Biochemist: The target is a GIY-YIG domain-containing protein from candidate phyla bacteria: MLPFLQFLCQAYFGIRGNQRMIIADYNFEGPWSLDQIFNDVPGIYVIYTSQKWLDVGETDKLGQRLNGENHERKSQWILNSNRLPISIAFLQVDNIALRLVVESRLRQVLSPVCGEK

The starting antibody Fv, numbered sequentially along each chain, is: VH: EVKLVESGGGLVKPGGSLKLSCTASGIELLYYLMSWVRQIPEKRLEWVASINQLGITDYPDSVKGRFTISRDNVRNILYLQMSSLRSEDTALYYCARLYRKNYWGQGTLVTVSS VL: DIVMTQAAFSNPVTLGTSASISCRSTKSLVTTSPGSALYWYLQKPGQSPQLLIYQGNKLNSGVPDRFSSSGSGTDFTLRISRVEAEDVGVYYCAQLMGNSPTFGGGTKLEIK

Co-folded model of the target and the binder:
């Protein structure tokens, strides 16, 4: 609990996101809700509640990854949320090699409960 | 499927108060940014309140300090507490989810009689 | 606040032809970060608004592909090819960028 709250407490939260927030020493933007529509930008996304890291992933096209009509990913996040609010954070990383390194570090540090391990 | 049903509108005198409710089914409000949008009888839509999944709220200057949005996540109800009502607040008030999975209720009419 | 401006009426159109509805914002709605800028809504007579276009040019589920939106920066156009009687209503542009959503004044689609 404390390490998780420490990460989130370093960020200012606006109603729609578009704020900078620190997650595992990276300066993410967020928080957004599950229905946020994203542009296709490359980077790393983190899905979380106040008590859990739900998922970490990388993508070269954020919109295609998160805007899609496939509900399976979002259903898994909801099932594991314990009815706590779910937030999305994003870090734009244009370089694919750097994205993979950052994603790997985040998965190791955060140990998310959903997604590939 | 998803339904948003507003209630609590009515006739109120200037300076009065009114609390609107929006009962949701087919959607769990706790996950989403929810809004109240009002429509003045001659077509204008005006955003008046939002609450995000973390409970953070925002309002335009025209209603800030007078209106309060809140949400009961257990009962799945969105509220708008209105106080110090003015004739300019006369409108049809919609409960809405504005983004991609877009839903609007049918609205509840608030009339502030001068 | 970002002001969205629309003309109150479109040029009247014949069924089966194209219509265009313009919208202008006082601030650029282009963004490189996550977050959508421009939305289009249709309010048919006696109904609540419904979303047509999100994120500038993406069709909402169930919206026919004869609807499209184009534009950049501060100037946007909704096009309706092959206008049908069911397209009658008021079209609103909106920006959902930042913390304060704002709507245009609406443009009524008129059929000859």
């Amino acid at each position: 609990m404390l390490p998780f709250l420490q990460f989130l407490c370093q960020a200012y939260f606006g109603i729609r996101g578009n704020q900078r927030m620190i997650i595992a020493d990276y300066n993410f933007e967020g928080p957004w809700s599950l229905d946020q529509i994203f542009n296709d930008v490359p980077g790393i996304y983190v899905i979380y509640t106040s008590q859990k890291w739900l998922d970490v992933g990388e993508t070269d096209k954020l919109g295609q990854r998160l805007n899609g009509e496939n509900h399976e990913r979002k259903s898994q996040w909801i099932l594991n949320s314990n009815r706590l609010p779910i937030s999305i954070a994003f870090l734009q990383v244009d370089n694919i090699a750097l994205r993979l390194v950052v994603e790997s570090r985040l998965r190791q540090v955060l140990s998310p409960v959903c997604g590939e391990k | 499927e998803v339904k948003l049903v507003e209630s609590g509108g009515g006739l109120v005198k200037p300076g009065g108060s009114l609390k609107l409710s929006c009962t949701a089914s087919g959607i769990e409000l706790l996950y989403y940014l929810m809004s109240w949008v009002r429509q003045i009888p001659e077509k204008r839509l005006e955003w008046v309140a939002s609450i995000n999944q973390l409970g953070i709220t925002d309002y335009p200057d025209s209603v800030k300090g007078r209106f309060t949005i809140s949400r009961d996540n257990v009962r799945n109800i969105l509220y708008l507490q209105m106080s110090s009502l003015r004739s300019e607040d006369t409108a049809l008030y919609y409960c809405a989810r504005l983004y991609r999975k877009n839903y609007w209720g049918q609205g509840t009419l608030v009339t502030v009689s001068s | 606040d970002i002001v969205m401006t629309q003309a109150a009426f479109s040029n009247p159109v014949t069924l089966g032809t194209s219509a265009s509805i313009s919208c202008r914002s006082t601030k650029s709605l282009v963004t490189t970060s996550p977050g959508s800028a421009l939305y289009w809504y249709l309010q048919k007579p006696g109904q609540s608004p419904q979303l047509l276009i999100y994120q500038g040019n993406k069709l909402n589920s169930g919206v026919p592909d004869r609807f499209s939106s184009s534009g950049s920066g501060t100037d946007f156009t909704l096009r309706i090819s092959r206008v049908e009687a069911e397209d009658v209503g008021v079209y609103y542009c909106a920006q959902l960028m930042g913390n304060s959503p704002t709507f245009g004044g609406g443009t009524k689609l008129e059929i000859k």

Structural biologist: All the structures and outcomes we discuss are computed predictions, not measurements.

Biochemist: Does the first candidate, heavy-chain leucine 30 to phenylalanine, bind more tightly than the starting baseline?

Structural biologist: No, predicted binding is far weaker. Leucine rests against target Arg83 and Pro85, whereas the phenylalanine candidate has no reliable placement on the target. The rigid ring may be too bulky there, and leucine stays.

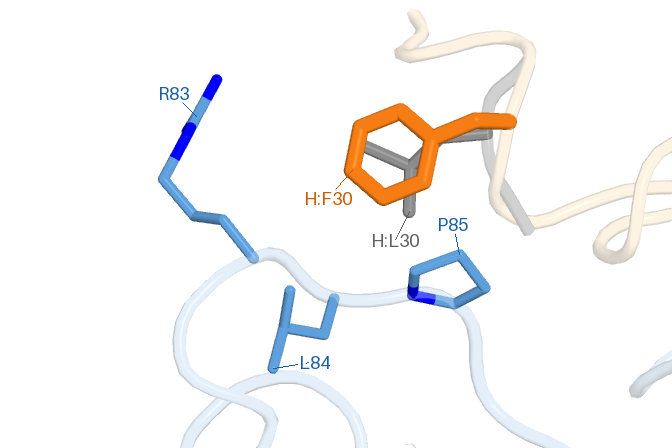
Heavy-chain leucine 30 to phenylalanine, with the old side chain gray, the new one orange, and target Arg83, Leu84 and Pro85 blue. Throughout, dashed lines are the polar contacts of just the one model drawn; the description keeps to bonds found in a majority of the models.

Biochemist: Heavy-chain tyrosine 31 to serine: gain, loss, or wash?

Structural biologist: A large predicted loss, so tyrosine stays. It lies against target Ile78 and Ile86 and hydrogen-bonds to Ser81. With serine the binding arrangement is uncertain, plausibly because such a small side chain cannot cover those hydrophobic residues.

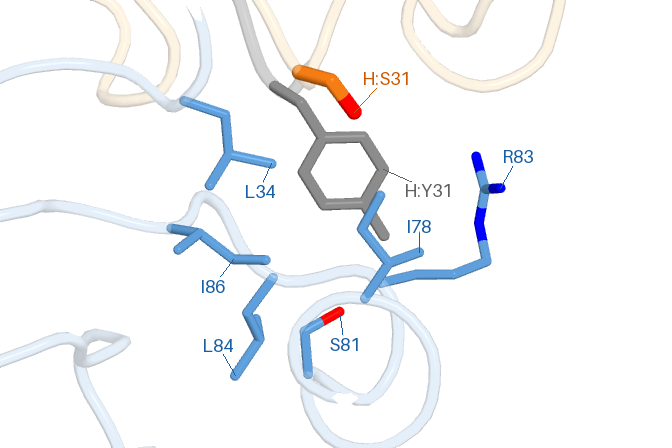
Heavy-chain tyrosine 31 to serine, overlaid on the earlier pose near target Ile78, Ser81 and Ile86.

Biochemist: After heavy-chain tyrosine 32 to leucine, how does binding compare with the baseline?

Structural biologist: It is predicted to be far worse, and the mutation is dropped. Tyrosine meets target Leu34 and Asp35. Branched leucine may substitute poorly for a flat ring, though this complex is too uncertain to show new contacts.

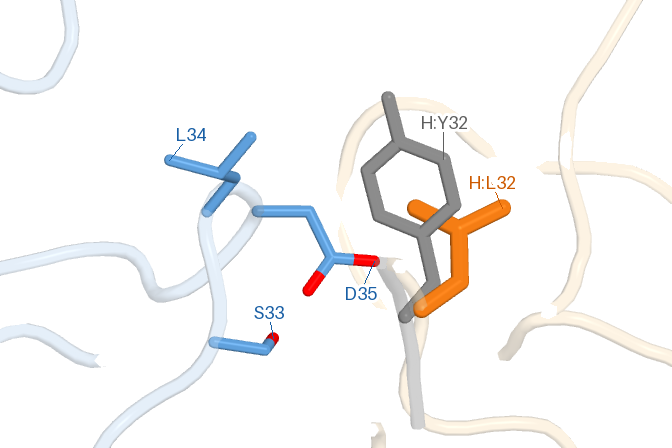
Heavy-chain tyrosine 32 to leucine, overlaid on the earlier pose near target Ser33, Leu34 and Asp35.

Biochemist: With heavy-chain leucine 54 to aspartate, does the antibody hold on as well?

Structural biologist: No, its modelled hold is much poorer, with no dependable pose. Leucine, in CDR-H2, sits against target Pro31, and pressing a charge onto that nonpolar ring is probably costly. The starting design remains the baseline.

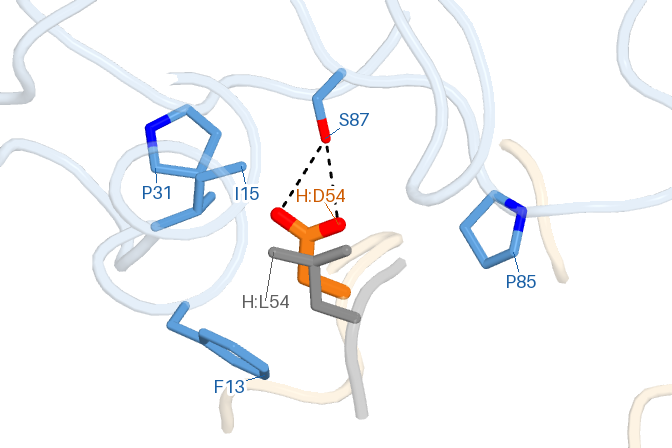
Heavy-chain leucine 54 to aspartate, near target Phe13, Ile15 and Pro31.

Biochemist: Is the antibody improved by heavy-chain leucine 33 to threonine?

Structural biologist: In the prediction, yes, and this becomes the baseline. Leucine contacts target Ile15, while threonine only grazes target Ser33 and Asp35. Elsewhere, target Arg16 gains a salt bridge with heavy-chain Asp58 and a hydrogen bond with light-chain Ser100, though it also comes near the like-charged heavy-chain Lys64. Heavy-chain Ile56 leaves target Phe13. The benefit may be indirect, since threonine's own contacts don't explain it.

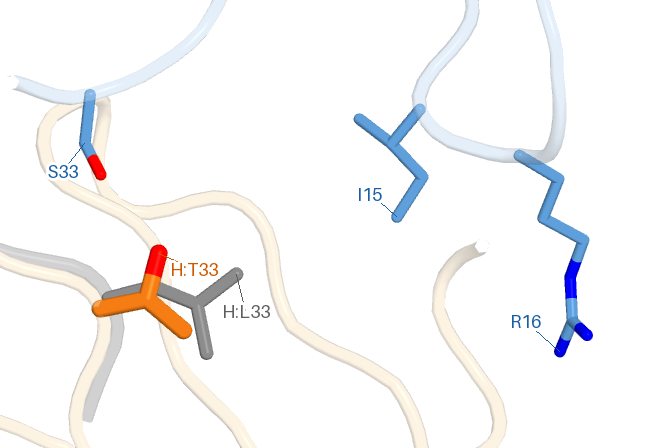
Heavy-chain leucine 33 to threonine, near target Ile15, Arg16 and Ser33.

Biochemist: On this baseline, does heavy-chain leucine 30 to phenylalanine tighten binding?

Structural biologist: No, computed binding is again far weaker. Leucine's fit against target Arg83 and Pro85 gives way to an unresolved complex. The repeat suggests a problem with the ring itself, and leucine is retained.

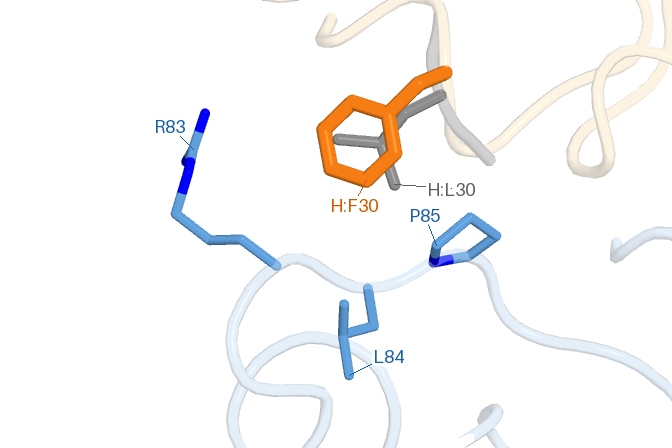
Heavy-chain leucine 30 to phenylalanine, beside target Arg83, Leu84 and Pro85.

Biochemist: Is heavy-chain glutamine 53 to tyrosine a gain, a loss, or a wash?

Structural biologist: A large modelled loss, leaving the baseline unchanged. Glutamine hydrogen-bonds to the target's Trp32 backbone and Ser87 while touching its Ser33 and Pro85. Tyrosine yields no trustworthy arrangement, perhaps because it is too large to preserve those bonds.

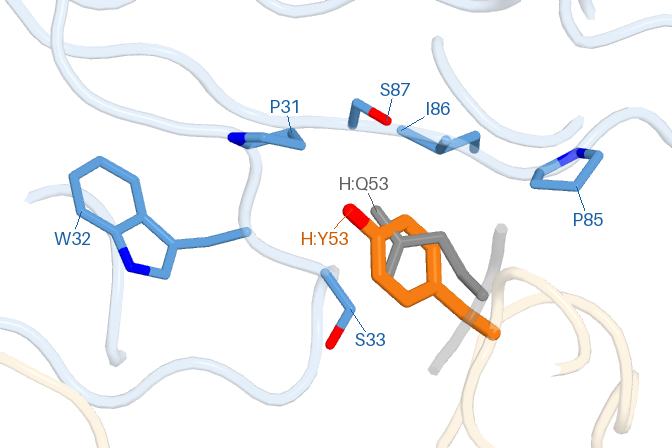
Heavy-chain glutamine 53 to tyrosine, near target Trp32, Ser33, Pro85 and Ser87.

Biochemist: How does heavy-chain glutamine 53 to histidine compare with the baseline?

Structural biologist: It is predicted to bind better and is carried forward. Histidine keeps glutamine's contacts, adds a hydrogen bond to the target's Ile86 backbone, and nestles against target Trp32 and Ser87. Its smaller polar ring seems to fit where tyrosine's does not. Meanwhile, target Arg16 loses both its bond to light-chain Ser100 and its unfavorable closeness to heavy-chain Lys64.

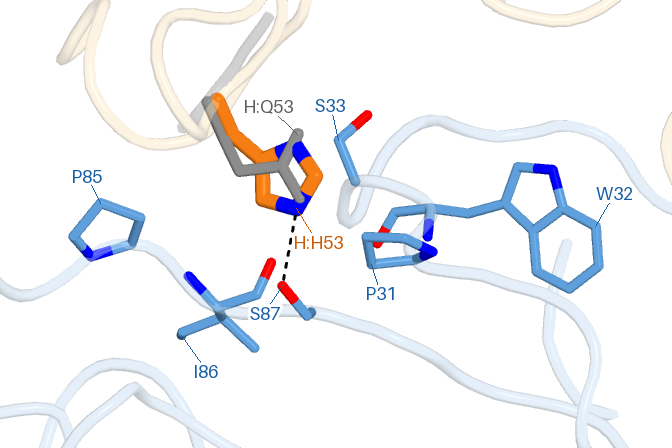
Heavy-chain glutamine 53 to histidine, near target Trp32, Ile86 and Ser87.

Biochemist: If heavy-chain tyrosine 32 to leucine is made now, does the antibody hold on as well?

Structural biologist: No, it is expected to hold less well, so tyrosine stays. Either side chain touches target Asp35, but with leucine, heavy-chain His53 loses contact with target Pro85. The tyrosine ring may help position the neighboring loop.

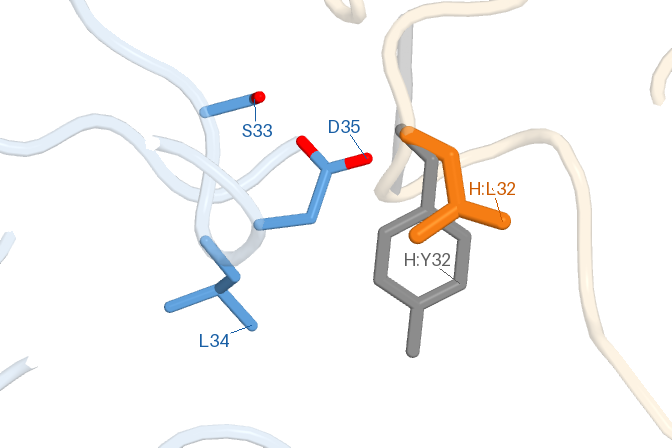
Heavy-chain tyrosine 32 to leucine, beside target Ser33, Leu34 and Asp35.

Biochemist: Does light-chain proline 34 to leucine improve the antibody?

Structural biologist: The prediction says so, and leucine joins the baseline. Both residues contact target Trp32 and Phe38, but leucine trades target Phe90 for Gln36. Nearby in CDR-L1, the backbones of light-chain Thr32 and Ser33 gain hydrogen bonds to target Asn39, and that serine also bonds to target Glu29. Removing proline may free the loop to settle, apparently outweighing heavy-chain Arg100's lost contact with target Ile37 and lost bond to the target's Asn67 backbone.

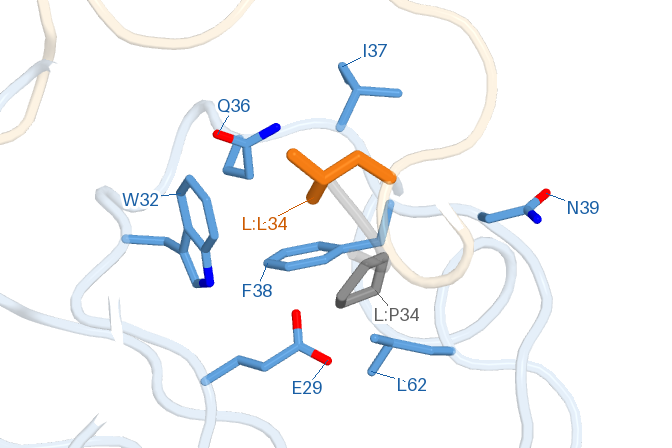
Light-chain proline 34 to leucine, near target Trp32, Gln36, Phe38 and Asn39.

Biochemist: Does light-chain leucine 34 to alanine bind more tightly than that baseline?

Structural biologist: No, modelled binding is weaker. Alanine still touches target Trp32 and its backbone bonds to target Gln36, but packing with the target's Gln36 and Phe38 disappears. Light-chain Gln55 switches its hydrogen bond from the target's Phe38 backbone to Ile37's. Leucine stays, and its hydrophobic bulk seems to matter beyond simply replacing proline.

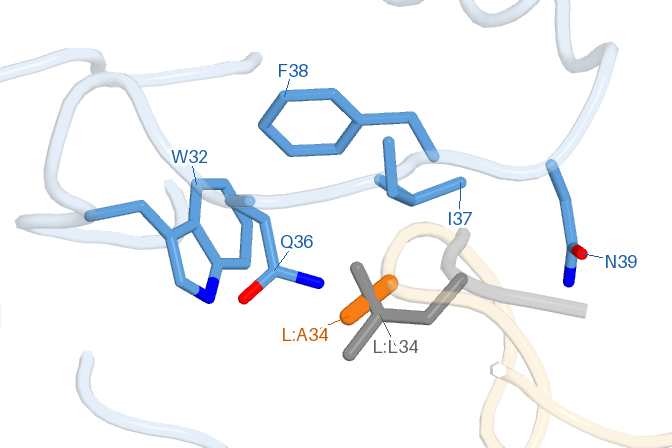
Light-chain leucine 34 to alanine, near target Trp32, Gln36 and Phe38.

Biochemist: Light-chain serine 33 to glycine: gain, loss, or wash?

Structural biologist: A predicted loss, so it is set aside. Glycine preserves the backbone bond with target Asn39 but has no hydroxyl for target Glu29. Heavy-chain Arg100 also loses its salt bridge with target Glu69. Those losses, and perhaps a floppier loop, could account for the result.

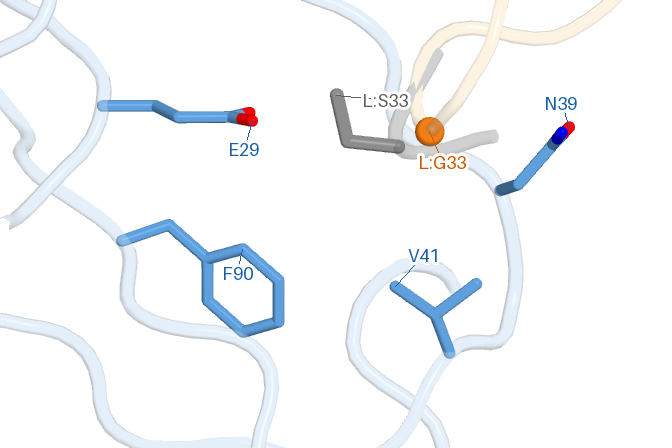
Light-chain serine 33 to glycine, near target Glu29, Asn39 and Phe90.

Biochemist: How does the antibody compare after heavy-chain leucine 30 to lysine?

Structural biologist: Its computed binding is worse, and leucine remains. In this baseline leucine lies along target Arg83, Leu84 and Pro85. Lysine keeps the proline contact and bonds to the target's Arg83 backbone, but the antibody shifts. Heavy-chain Tyr31 leaves target Ile78, Ser81 and Ile86 for Arg83 and Pro85, which probably costs more than the new bonds repay.

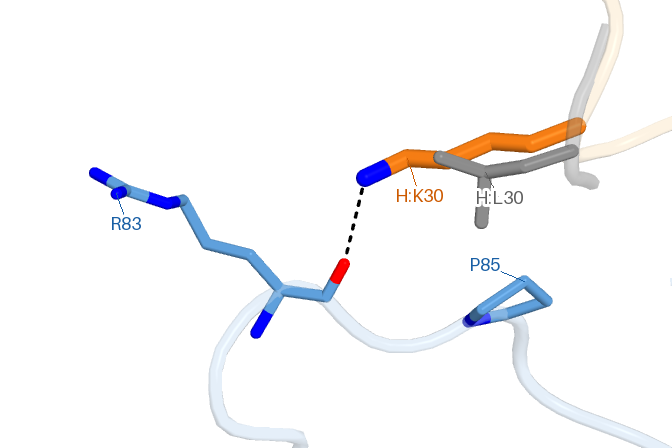
Heavy-chain leucine 30 to lysine near target Arg83 and Pro85, with the old antibody overlaid on the new pose.

Biochemist: Does the candidate with heavy-chain tyrosine 31 to phenylalanine hold on as well?

Structural biologist: Yes, about as well in the prediction, though the baseline keeps tyrosine. Phenylalanine retains the contacts with target Leu34, Ile78 and Ile86 and gives up the hydrogen bond to target Ser81, while heavy-chain Arg100 regains its bond to the target's Asn67 backbone. Alongside the serine result, this suggests the ring matters more than the hydroxyl.

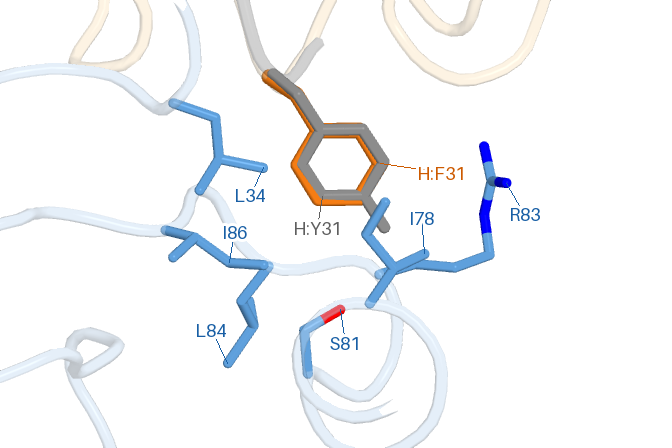
Heavy-chain tyrosine 31 to phenylalanine, near target Leu34, Ile78, Ser81 and Ile86.

Biochemist: Is light-chain serine 33 to threonine an improvement?

Structural biologist: It is predicted to be, and becomes the baseline. Threonine keeps the bonds to target Glu29 and Asn39 and adds packing against target Glu29, Trp32, Phe38 and Phe90. Its extra methyl group likely fills space beside those aromatic rings. Elsewhere, heavy-chain Arg97 settles against target Asp35, and heavy-chain His53 loses its bond to the target's Ile86 backbone.

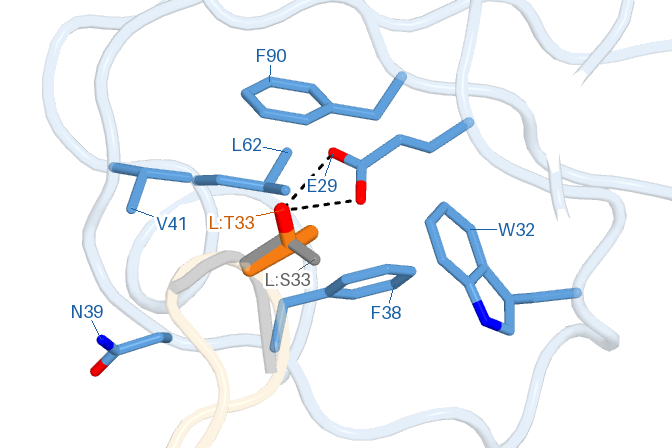
Light-chain serine 33 to threonine, near target Glu29, Trp32, Phe38, Asn39 and Phe90.

Biochemist: Does light-chain threonine 31 to glutamate give tighter binding?

Structural biologist: No, predicted binding is essentially unchanged, so threonine stays. Both residues merely brush target Asn39, and the added charge presumably finds no partner.

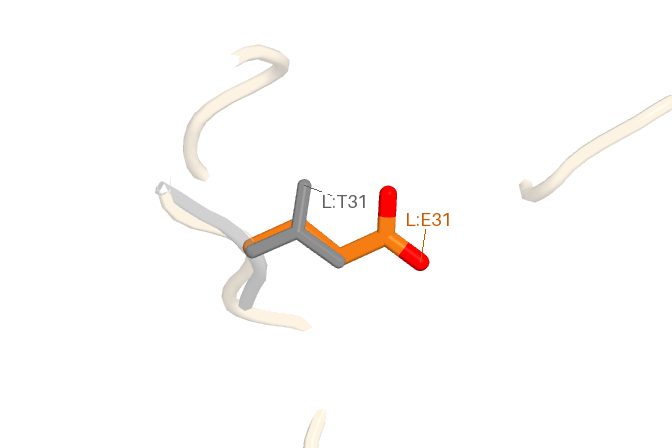
Light-chain threonine 31 to glutamate, with no target residue close enough to draw.

Biochemist: And heavy-chain lysine 101 to arginine: gain, loss, or wash?

Structural biologist: A computed wash, and lysine is kept. Either residue lies against target Glu69 from CDR-H3, as seems reasonable for a swap that preserves positive charge. Heavy-chain His53 recovers its bond to the target's Ile86 backbone without evident benefit.

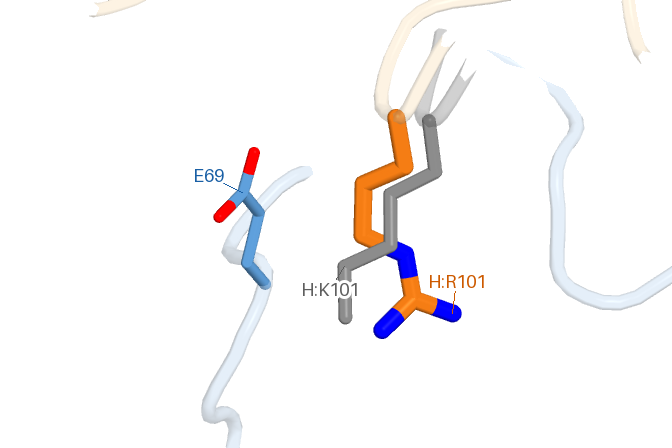
Heavy-chain lysine 101 to arginine, beside target Glu69.

Biochemist: Which candidate is best overall?

Structural biologist: The one combining heavy-chain leucine 33 to threonine and glutamine 53 to histidine with light-chain proline 34 to leucine and serine 33 to threonine. It is predicted to bind far better than the start, with a confidently modelled interface.

Its sequence is: VH: EVKLVESGGGLVKPGGSLKLSCTASGIELLYYTMSWVRQIPEKRLEWVASINHLGITDYPDSVKGRFTISRDNVRNILYLQMSSLRSEDTALYYCARLYRKNYWGQGTLVTVSS VL: DIVMTQAAFSNPVTLGTSASISCRSTKSLVTTTLGSALYWYLQKPGQSPQLLIYQGNKLNSGVPDRFSSSGSGTDFTLRISRVEAEDVGVYYCAQLMGNSPTFGGGTKLEIK

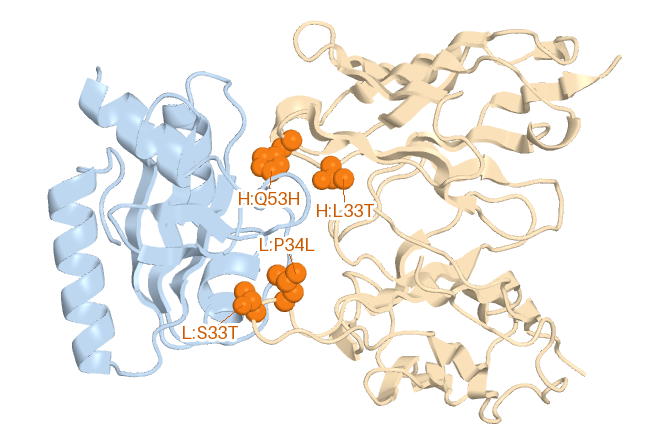
The whole final complex, with the target pale blue, the antibody pale orange, and side chains that differ from the start as orange spheres.

Biochemist: So what does this target want from a binder?

Structural biologist: On the heavy chain, the predictions favor leucine at 30 against target Arg83 through Pro85, an aromatic ring at 31 over target Leu34, Ile78 and Ile86, and tyrosine at 32 beside target Asp35. They prefer threonine to leucine at 33, a compact hydrogen-bonding histidine at 53 near target Trp32 and Ser87, and nonpolar leucine at 54 on target Pro31. Salt bridges join heavy-chain Glu28 to target Arg83 and heavy-chain Arg97 to target Asp35, though no mutation tests them.

On the light chain, they favor threonine at 33, offering a hydroxyl to target Glu29, and leucine at 34, with both covering target Trp32 and Phe38. Light-chain 31 and heavy-chain 101 tolerate the swaps tried.

They disfavor shrinking light-chain 33 or 34 and, on the heavy chain, phenylalanine or lysine at 30, losing the ring at 31 or 32, tyrosine at 53, and aspartate at 54.